# Editing a minibinder against type III pantothenate kinase

The target is type III pantothenate kinase from Clostridiales Family XVII, Incertae Sedis.

Target sequence: MDGVLAIDIGNTHIKLGLYRQGRWINEWRLSTEIRRTADEYHLTMQGLMREAGITHVERVVLASVVPLLTPIFVRVARHVSGSNPLEITPPGYGLAIDYPAEMLGADRFVNALAAWQLMKRPVVVVDVGTTATVDAVADATFLGGAIAPGPHFLVQALAQGTARLPQVMPAIEAWAIGKTTQQAIQAGVGHGFVGMVRALIEETRSVIGATAPIVMTGGWATRIMPYLNLPVLVEPRLTLEGLRYAEEWHRRHQP

Starting binder: MTEKQRDDYYNVHSELNILFYKEAIEGNLTEEELKEKAYEIIDKVKDDEIVYRLLERKIDELFE

Predicted starting complex, target first:
Amino acid sequence: MDGVLAIDIGNTHIKLGLYRQGRWINEWRLSTEIRRTADEYHLTMQGLMREAGITHVERVVLASVVPLLTPIFVRVARHVSGSNPLEITPPGYGLAIDYPAEMLGADRFVNALAAWQLMKRPVVVVDVGTTATVDAVADATFLGGAIAPGPHFLVQALAQGTARLPQVMPAIEAWAIGKTTQQAIQAGVGHGFVGMVRALIEETRSVIGATAPIVMTGGWATRIMPYLNLPVLVEPRLTLEGLRYAEEWHRRHQP
Amino acid sequence: MTEKQRDDYYNVHSELNILFYKEAIEGNLTEEELKEKAYEIIDKVKDDEIVYRLLERKIDELFE
């Protein structure tokens, strides 16, 4: 039946979602493995789709920040849909960019597209994962943004950059004053990351509007949201929604 | 959606996020109590069928 499989090929994970009849009916997450072949990924996808009772999809849309895997997933898309996927690269699909196209990752672009389509007004787009990005969108245009380290990168930097600091799992604890080295690292990284994200949001709002809505995604979104003290819209599927919007836009604007 | 509908959606959805994710830290409510409070929040816009149904969908997603 009519549906679109959206594929987000990221540096750590490959996220896939099947959108059919106005809803996401399946989602999958695979590890990003640059040595894995098209046959291996196809076998994995075939198994996941078969388990879900899905043998065919009509269309595939993908965005990739991992060039070695892009042709592999083009082949997977052909196997599951019988046709070439739509590959999303900036700009287009109703979103202009004020940023060098070759420097803008497809993930930031599709997140911005989804946030713009949702808000249709100046909006701050936040992705808190391996890195934290805080991007500005206004007048249907990606304006640019800020890139900062995520919590795992921060704890890794402390462990690697010093002789005595241990590797610590990042966490956001209720207490602000650590009583051991592990707790001190957690306090600094946890609350420091929240403070950094808040500051970047406020700086972005100073440029695009003090009341600009905030749309946030990424693996840390739910963990930092309670501490931000800002009204934010958390969209775990933001990237997949951006891909879905782009595919729909493409169909509407093709003869 | 109109500009008003988008504003209502943003304001109410962000309130749902505050309720749901703050409860994940505090753990004071049963699932049924949390769902009841979530529906009280979206009732603020129940006269707008489009916005209300989008928010109902978000409640379902939050409990998945």

Every structure here, like every gain or loss in binding, is a computational estimate rather than a measurement.

## Trial 1: methionine in place of Tyr10

Problem: Tyr10, in the binder's first helix, lies against target Met119, Pro213, Ile214, Pro231 and Leu233, and hydrogen-bonds to the Ile214 and Pro231 backbones. Might this variant be expected to bind more poorly than the starting design?

Solution: Yes, poorer binding is expected. Methionine still touches Met119, Pro213 and Leu233, but losing the hydrogen bonds probably costs it an anchor.

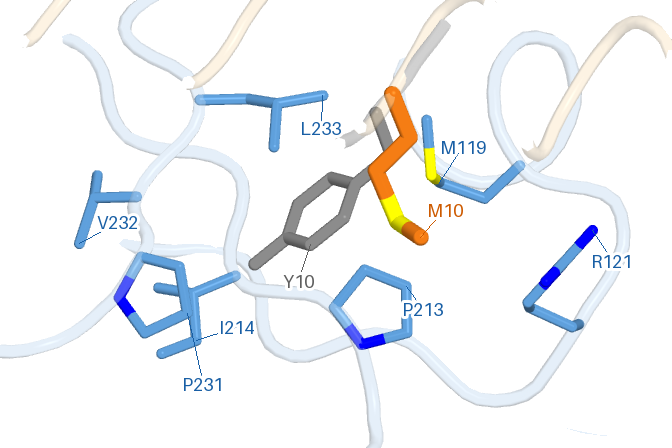
Methionine in place of Tyr10 near target Ile214 and Pro231, with the old side chain gray, the new orange and the target's residues blue. Only one of the repeated predictions is pictured each time, with dashes for its possible hydrogen bonds; the text follows the consensus of the predictions, so the two can differ.

## Trial 2: valine in place of Tyr9, phenylalanine in place of Tyr21, tyrosine in place of Glu64

Problem: Binder Tyr9 touches target Leu118 and Leu233, Tyr21 covers Thr222, Met225, Pro226 and Val234, and the terminal Glu64 pairs with Arg237. Is this a predicted gain or loss?

Solution: Seemingly a large loss, leaving no reliable bound arrangement. Lost packing and a lost salt bridge could both contribute.

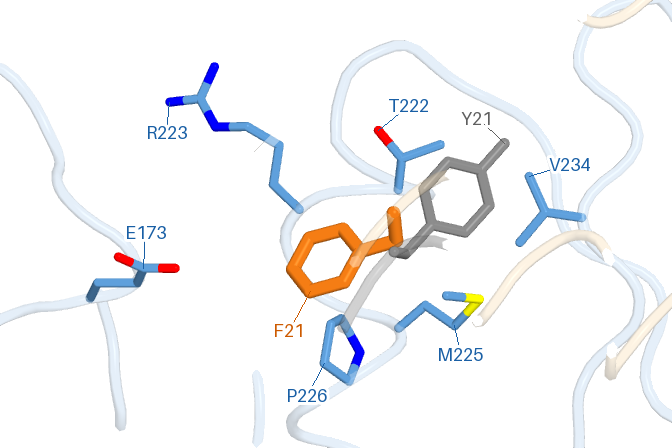
Phenylalanine in place of Tyr21, near target Thr222, Met225 and Val234.

## Trial 3: lysine in place of Ile25, glycine in place of Asn28

Problem: Binder Ile25 rests on target Pro226 and Tyr227, while Asn28, in a loop, has no lasting contact. Is predicted binding gained or reduced?

Solution: Gained, and both edits are kept. Neither new residue touches the target steadily, so the contacts do not explain it.

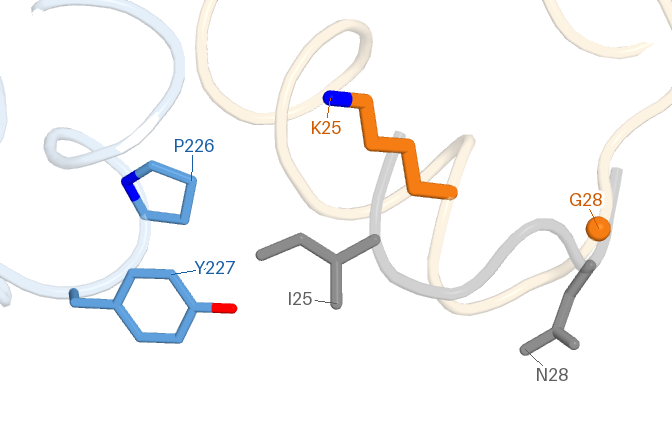
Lysine in place of Ile25 and glycine in place of Asn28, with target Pro226 and Tyr227.

## Trial 4: histidine in place of Tyr21, aspartate in place of Glu61

Problem: Binder Tyr21 covers target Thr222, Met225 and Val234. Glu61, in the third helix, pairs with target Arg237 near the like-charged Glu235. Is this variant predicted to outperform the best design so far?

Solution: No, it falls far short and cannot be placed with confidence. Histidine may be too polar for this patch, or aspartate too short for Arg237.

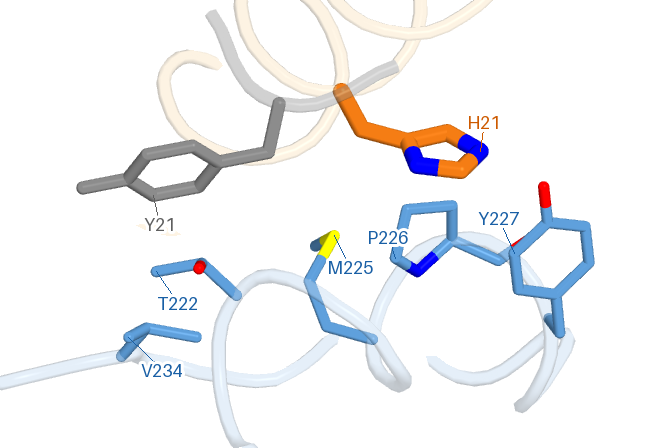
Histidine in place of Tyr21, laid onto the earlier design's pose near target Met225 and Val234.

## Trial 5: histidine in place of Arg6, serine in place of Tyr9, phenylalanine in place of Tyr21

Problem: Binder Arg6 hydrogen-bonds to the target's Gln117 and Leu118 backbones and touches Met119 and Lys120. Tyr9 meets Leu118 and Leu233, and Tyr21 holds its patch around Met225. Is binding expected to strengthen, weaken or hold?

Solution: It weakens greatly, by this estimate, with no trustworthy pose. Shorter residues at 6 and 9 may fall short of the target, though Phe21 could also be responsible.

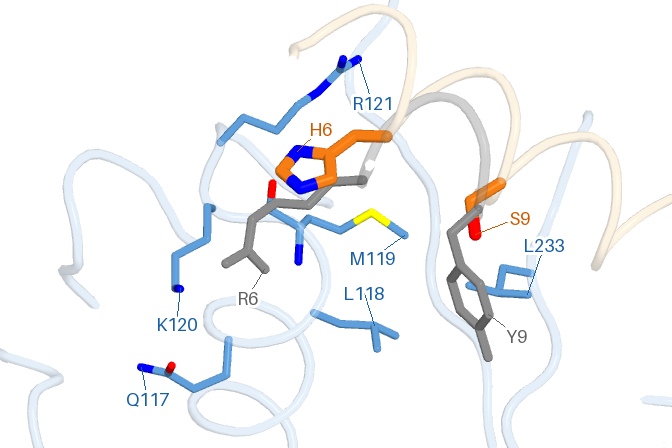
Histidine in place of Arg6 and serine in place of Tyr9, near target Gln117, Leu118 and Leu233.

## Trial 6: valine in place of Ser14

Problem: Binder Ser14, midway along the first helix, touches target Pro231 and Val232. Would this variant be a stronger or weaker candidate?

Solution: Stronger, the prediction suggests, and the edit is kept. Valine adds contact with Leu233, although binder Tyr10 stops packing against Ile214. A small nonpolar side chain probably suits this hydrophobic stretch better than a hydroxyl.

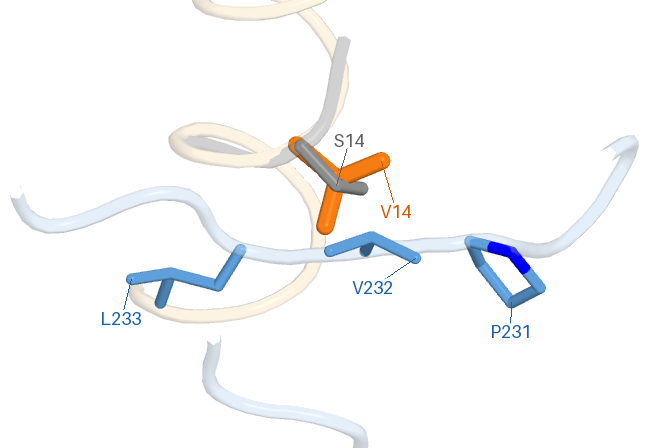
Valine in place of Ser14, beside target Pro231, Val232 and Leu233.

## Trial 7: tyrosine in place of Asp7, glycine in place of Lys22

Problem: Binder Asp7 forms a salt bridge with target Arg121, and Lys22 leans on Pro226. Might poorer binding be expected?

Solution: Yes, much poorer, and the pose becomes uncertain. Tyrosine cannot supply the salt bridge, and glycine may loosen the helix. Either could matter.

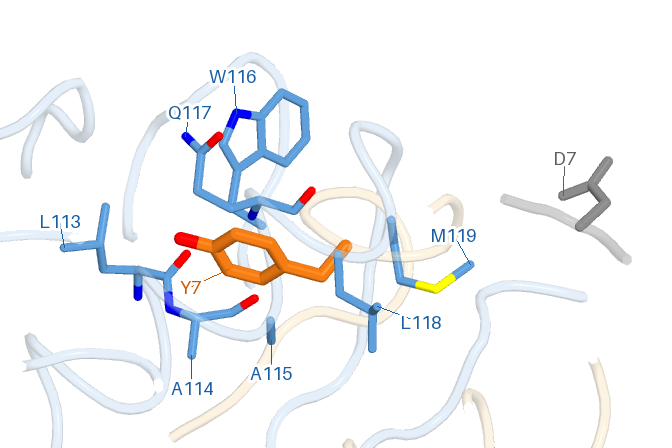
Tyrosine in place of Asp7, laid onto the earlier design's pose near target Gln117, Leu118 and Met119.

## Trial 8: glutamate in place of Tyr21, asparagine in place of Glu64

Problem: Binder Tyr21 touches target Thr222, Met225 and Val234, and Glu64 pairs with Arg237. Is this a predicted gain or loss?

Solution: Seemingly a loss. Glu21 touches Met225 and Pro226 but leaves Thr222 and Val234, while Asn64 loses Arg237. Binder Asn17 and Ile18 now meet Met225, apparently without making up for the ring and the salt bridge.

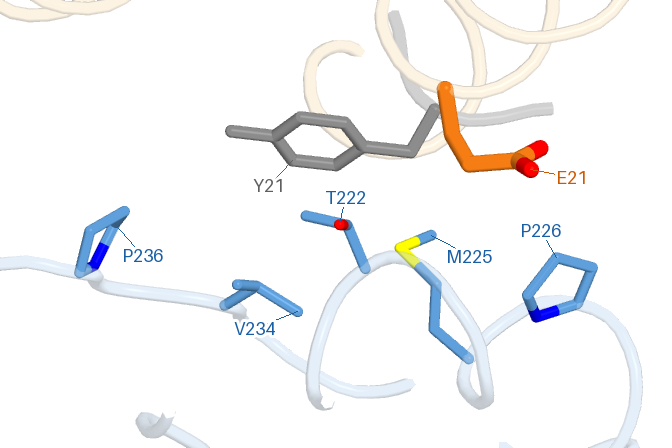
Glutamate in place of Tyr21, near target Met225 and Pro226.

## Trial 9: tryptophan in place of Tyr10, aspartate in place of Asn17

Problem: Binder Tyr10 hydrogen-bonds to the target's Ile214 and Pro231 backbones, and Asn17 to that of Val234. Is predicted binding gained or reduced?

Solution: Sharply reduced, with no dependable placement. Tryptophan may not fit tyrosine's niche, and aspartate lacks asparagine's hydrogen-bond donor.

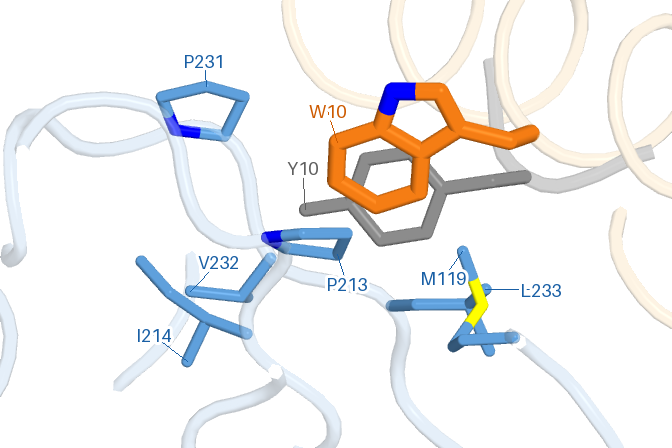
Tryptophan in place of Tyr10, near target Pro213, Ile214 and Pro231.

## Trial 10: phenylalanine in place of Tyr10, serine in place of Val14

Problem: Binder Tyr10 bonds to the target backbone, while Val14 rests on Pro231, Val232 and Leu233. Is this variant predicted to outperform the best design so far?

Solution: No, it does far worse and has no convincing pose. It differs from the Trial 3 design, which has one, only by Tyr10's hydroxyl, suggesting that this group matters.

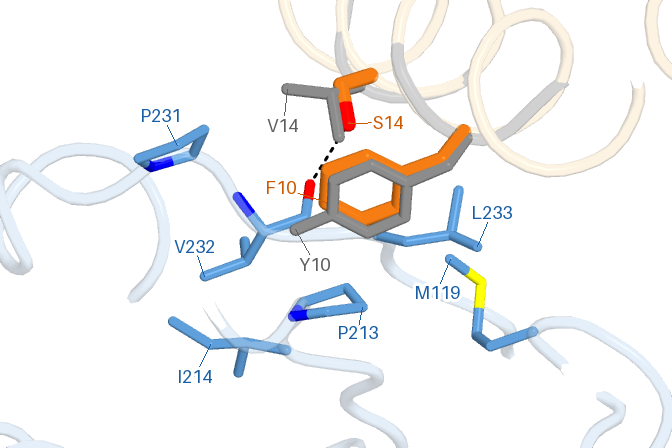
Phenylalanine in place of Tyr10 and serine in place of Val14, near target Pro231 and Leu233.

## Trial 11: tryptophan in place of Tyr10, glutamate in place of Arg57

Problem: Binder Tyr10 sits against target Met119, Pro213 and Leu233, and Arg57, in the third helix, hydrogen-bonds to the target's Gly22 backbone. Is binding expected to strengthen, weaken or hold?

Solution: It weakens greatly, by this estimate, and the placement is unreliable. Tryptophan is again suspect, but reversing the charge at 57 may contribute.

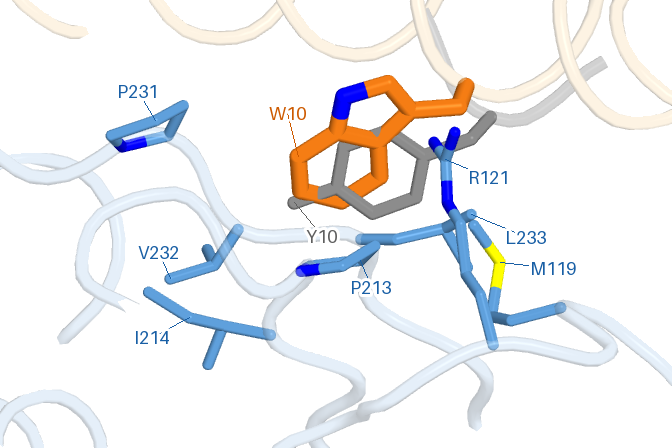
Tryptophan in place of Tyr10, near target Met119, Pro213 and Leu233.

## Trial 12: lysine in place of Asn11, lysine in place of Gly27, glutamate in place of Lys44

Problem: Binder Asn11 and Gly27, in the first helix, and Lys44, in the second, make no steady target contact. Would this variant be a stronger or weaker candidate?

Solution: Stronger, as modelled, and all three edits are kept. The new residues also stay clear of the target, so contacts offer no explanation. A steadier binder fold is one possibility.

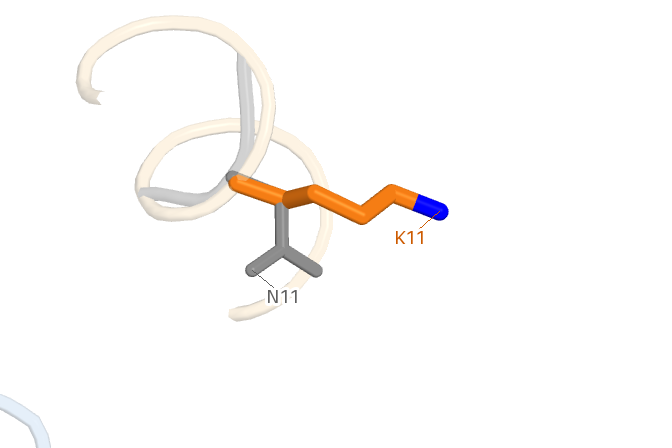
Lysine in place of Asn11, with no target residue close enough to draw.

## Trial 13: phenylalanine in place of Tyr10, isoleucine in place of Val14, aspartate in place of Tyr21

Problem: Binder Tyr10 bonds to the target's Ile214 and Pro231 backbones, Val14 touches Pro231 through Leu233, and Tyr21 covers Met225. Might poorer binding be expected?

Solution: Yes, far poorer, with no credible bound arrangement. Both tyrosines are gone, so isoleucine cannot be judged separately.

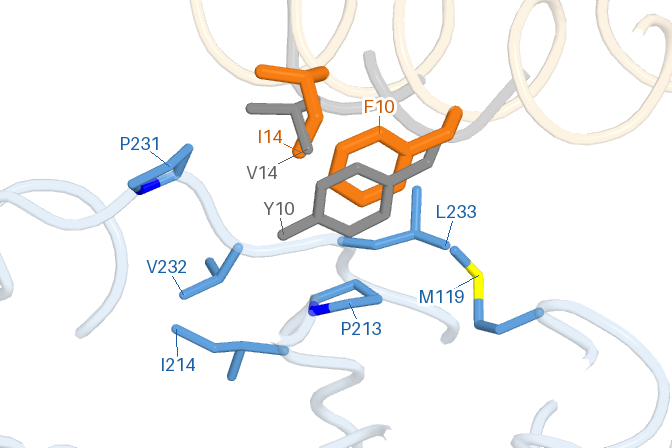
Phenylalanine in place of Tyr10 and isoleucine in place of Val14, near target Pro231 and Val232.

## Trial 14: phenylalanine in place of His13

Problem: Binder His13 touches target Leu233 and hydrogen-bonds to the Val234 backbone. Is this a predicted gain or loss?

Solution: Seemingly a loss. Phenylalanine keeps Leu233 but cannot make the hydrogen bond, which is the likely cost. Binder Arg6 also loses its bond to target Gln117.

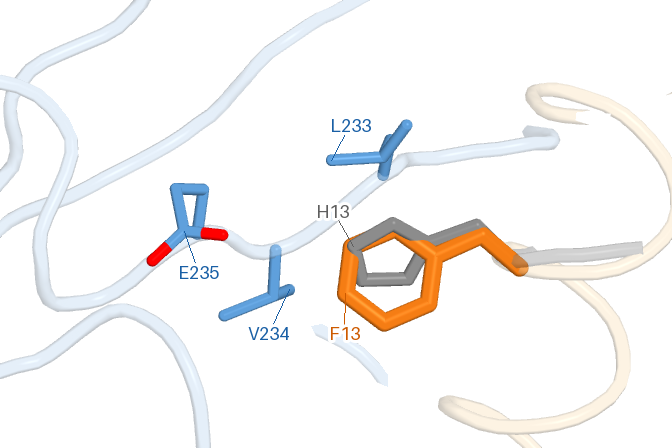
Phenylalanine in place of His13, beside target Leu233, Val234 and Glu235.

## Trial 15: phenylalanine in place of Tyr10, alanine in place of Val14, serine in place of Asn17

Problem: Binder Tyr10 and Asn17 hydrogen-bond to the target backbone, with Val14 resting on Pro231 through Leu233 between them. Is predicted binding gained or reduced?

Solution: Greatly reduced. Phe10 keeps its packing but loses the hydrogen bonds, Ala14 reaches only Pro231, and Ser17 merely grazes Met225, Val232 and Val234. These losses probably add up.

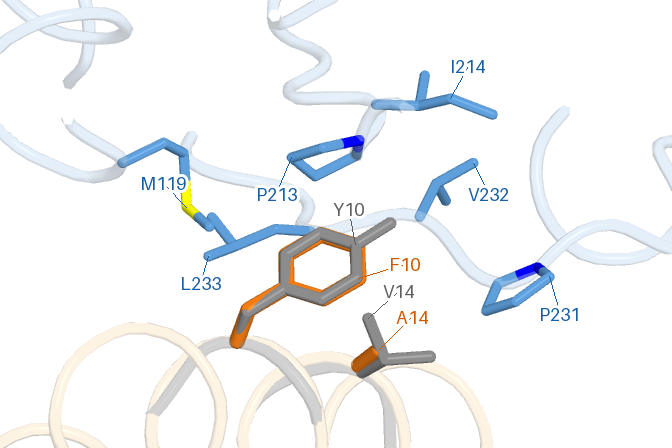
Phenylalanine in place of Tyr10 and alanine in place of Val14, near target Ile214 and Pro231.

## What this target wants from a binder

The best design overall comes from Trial 12 and carries Lys11, Val14, Lys25, Lys27, Gly28 and Glu44. It is predicted to bind far better than the start, with a confidently modelled interface.

Final binder: MTEKQRDDYYKVHVELNILFYKEAKEKGLTEEELKEKAYEIIDEVKDDEIVYRLLERKIDELFE

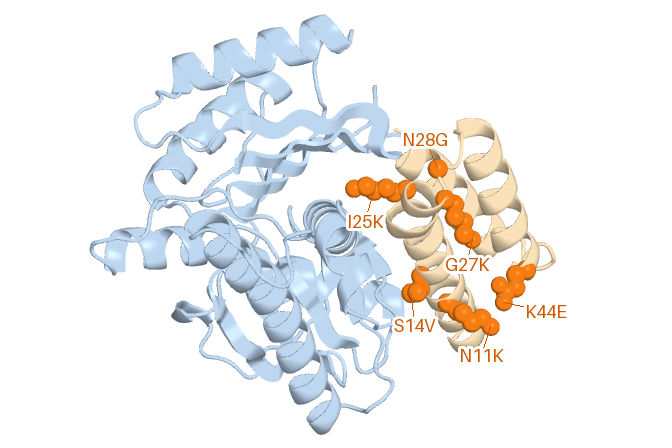
The final complex, with the target pale blue, the binder pale orange and the changed side chains as orange spheres.

The predictions favor a first helix that combines hydrophobic packing with hydrogen bonds to the target's backbone. The clearest preferences are tyrosine at binder position 10, bonding to Ile214 and Pro231, histidine at 13, bonding to Val234, and valine over serine at 14, against Pro231 through Leu233.

With less certainty, since they change only alongside other edits, the predictions favor keeping binder Arg6 and Asn17 for backbone bonds, and Tyr9 and Tyr21 for packing on target Leu118 and Met225 respectively. Salt bridges complete the final model: binder Asp7 with target Arg121, Lys25 with Glu173, Lys58 with Glu235, and Glu61 and Glu64 with Arg237.

The modelled outcomes argue against trading backbone hydrogen bonds for purely nonpolar contact, replacing Tyr10 or Tyr21, or stripping away the acidic partners of the target's arginines.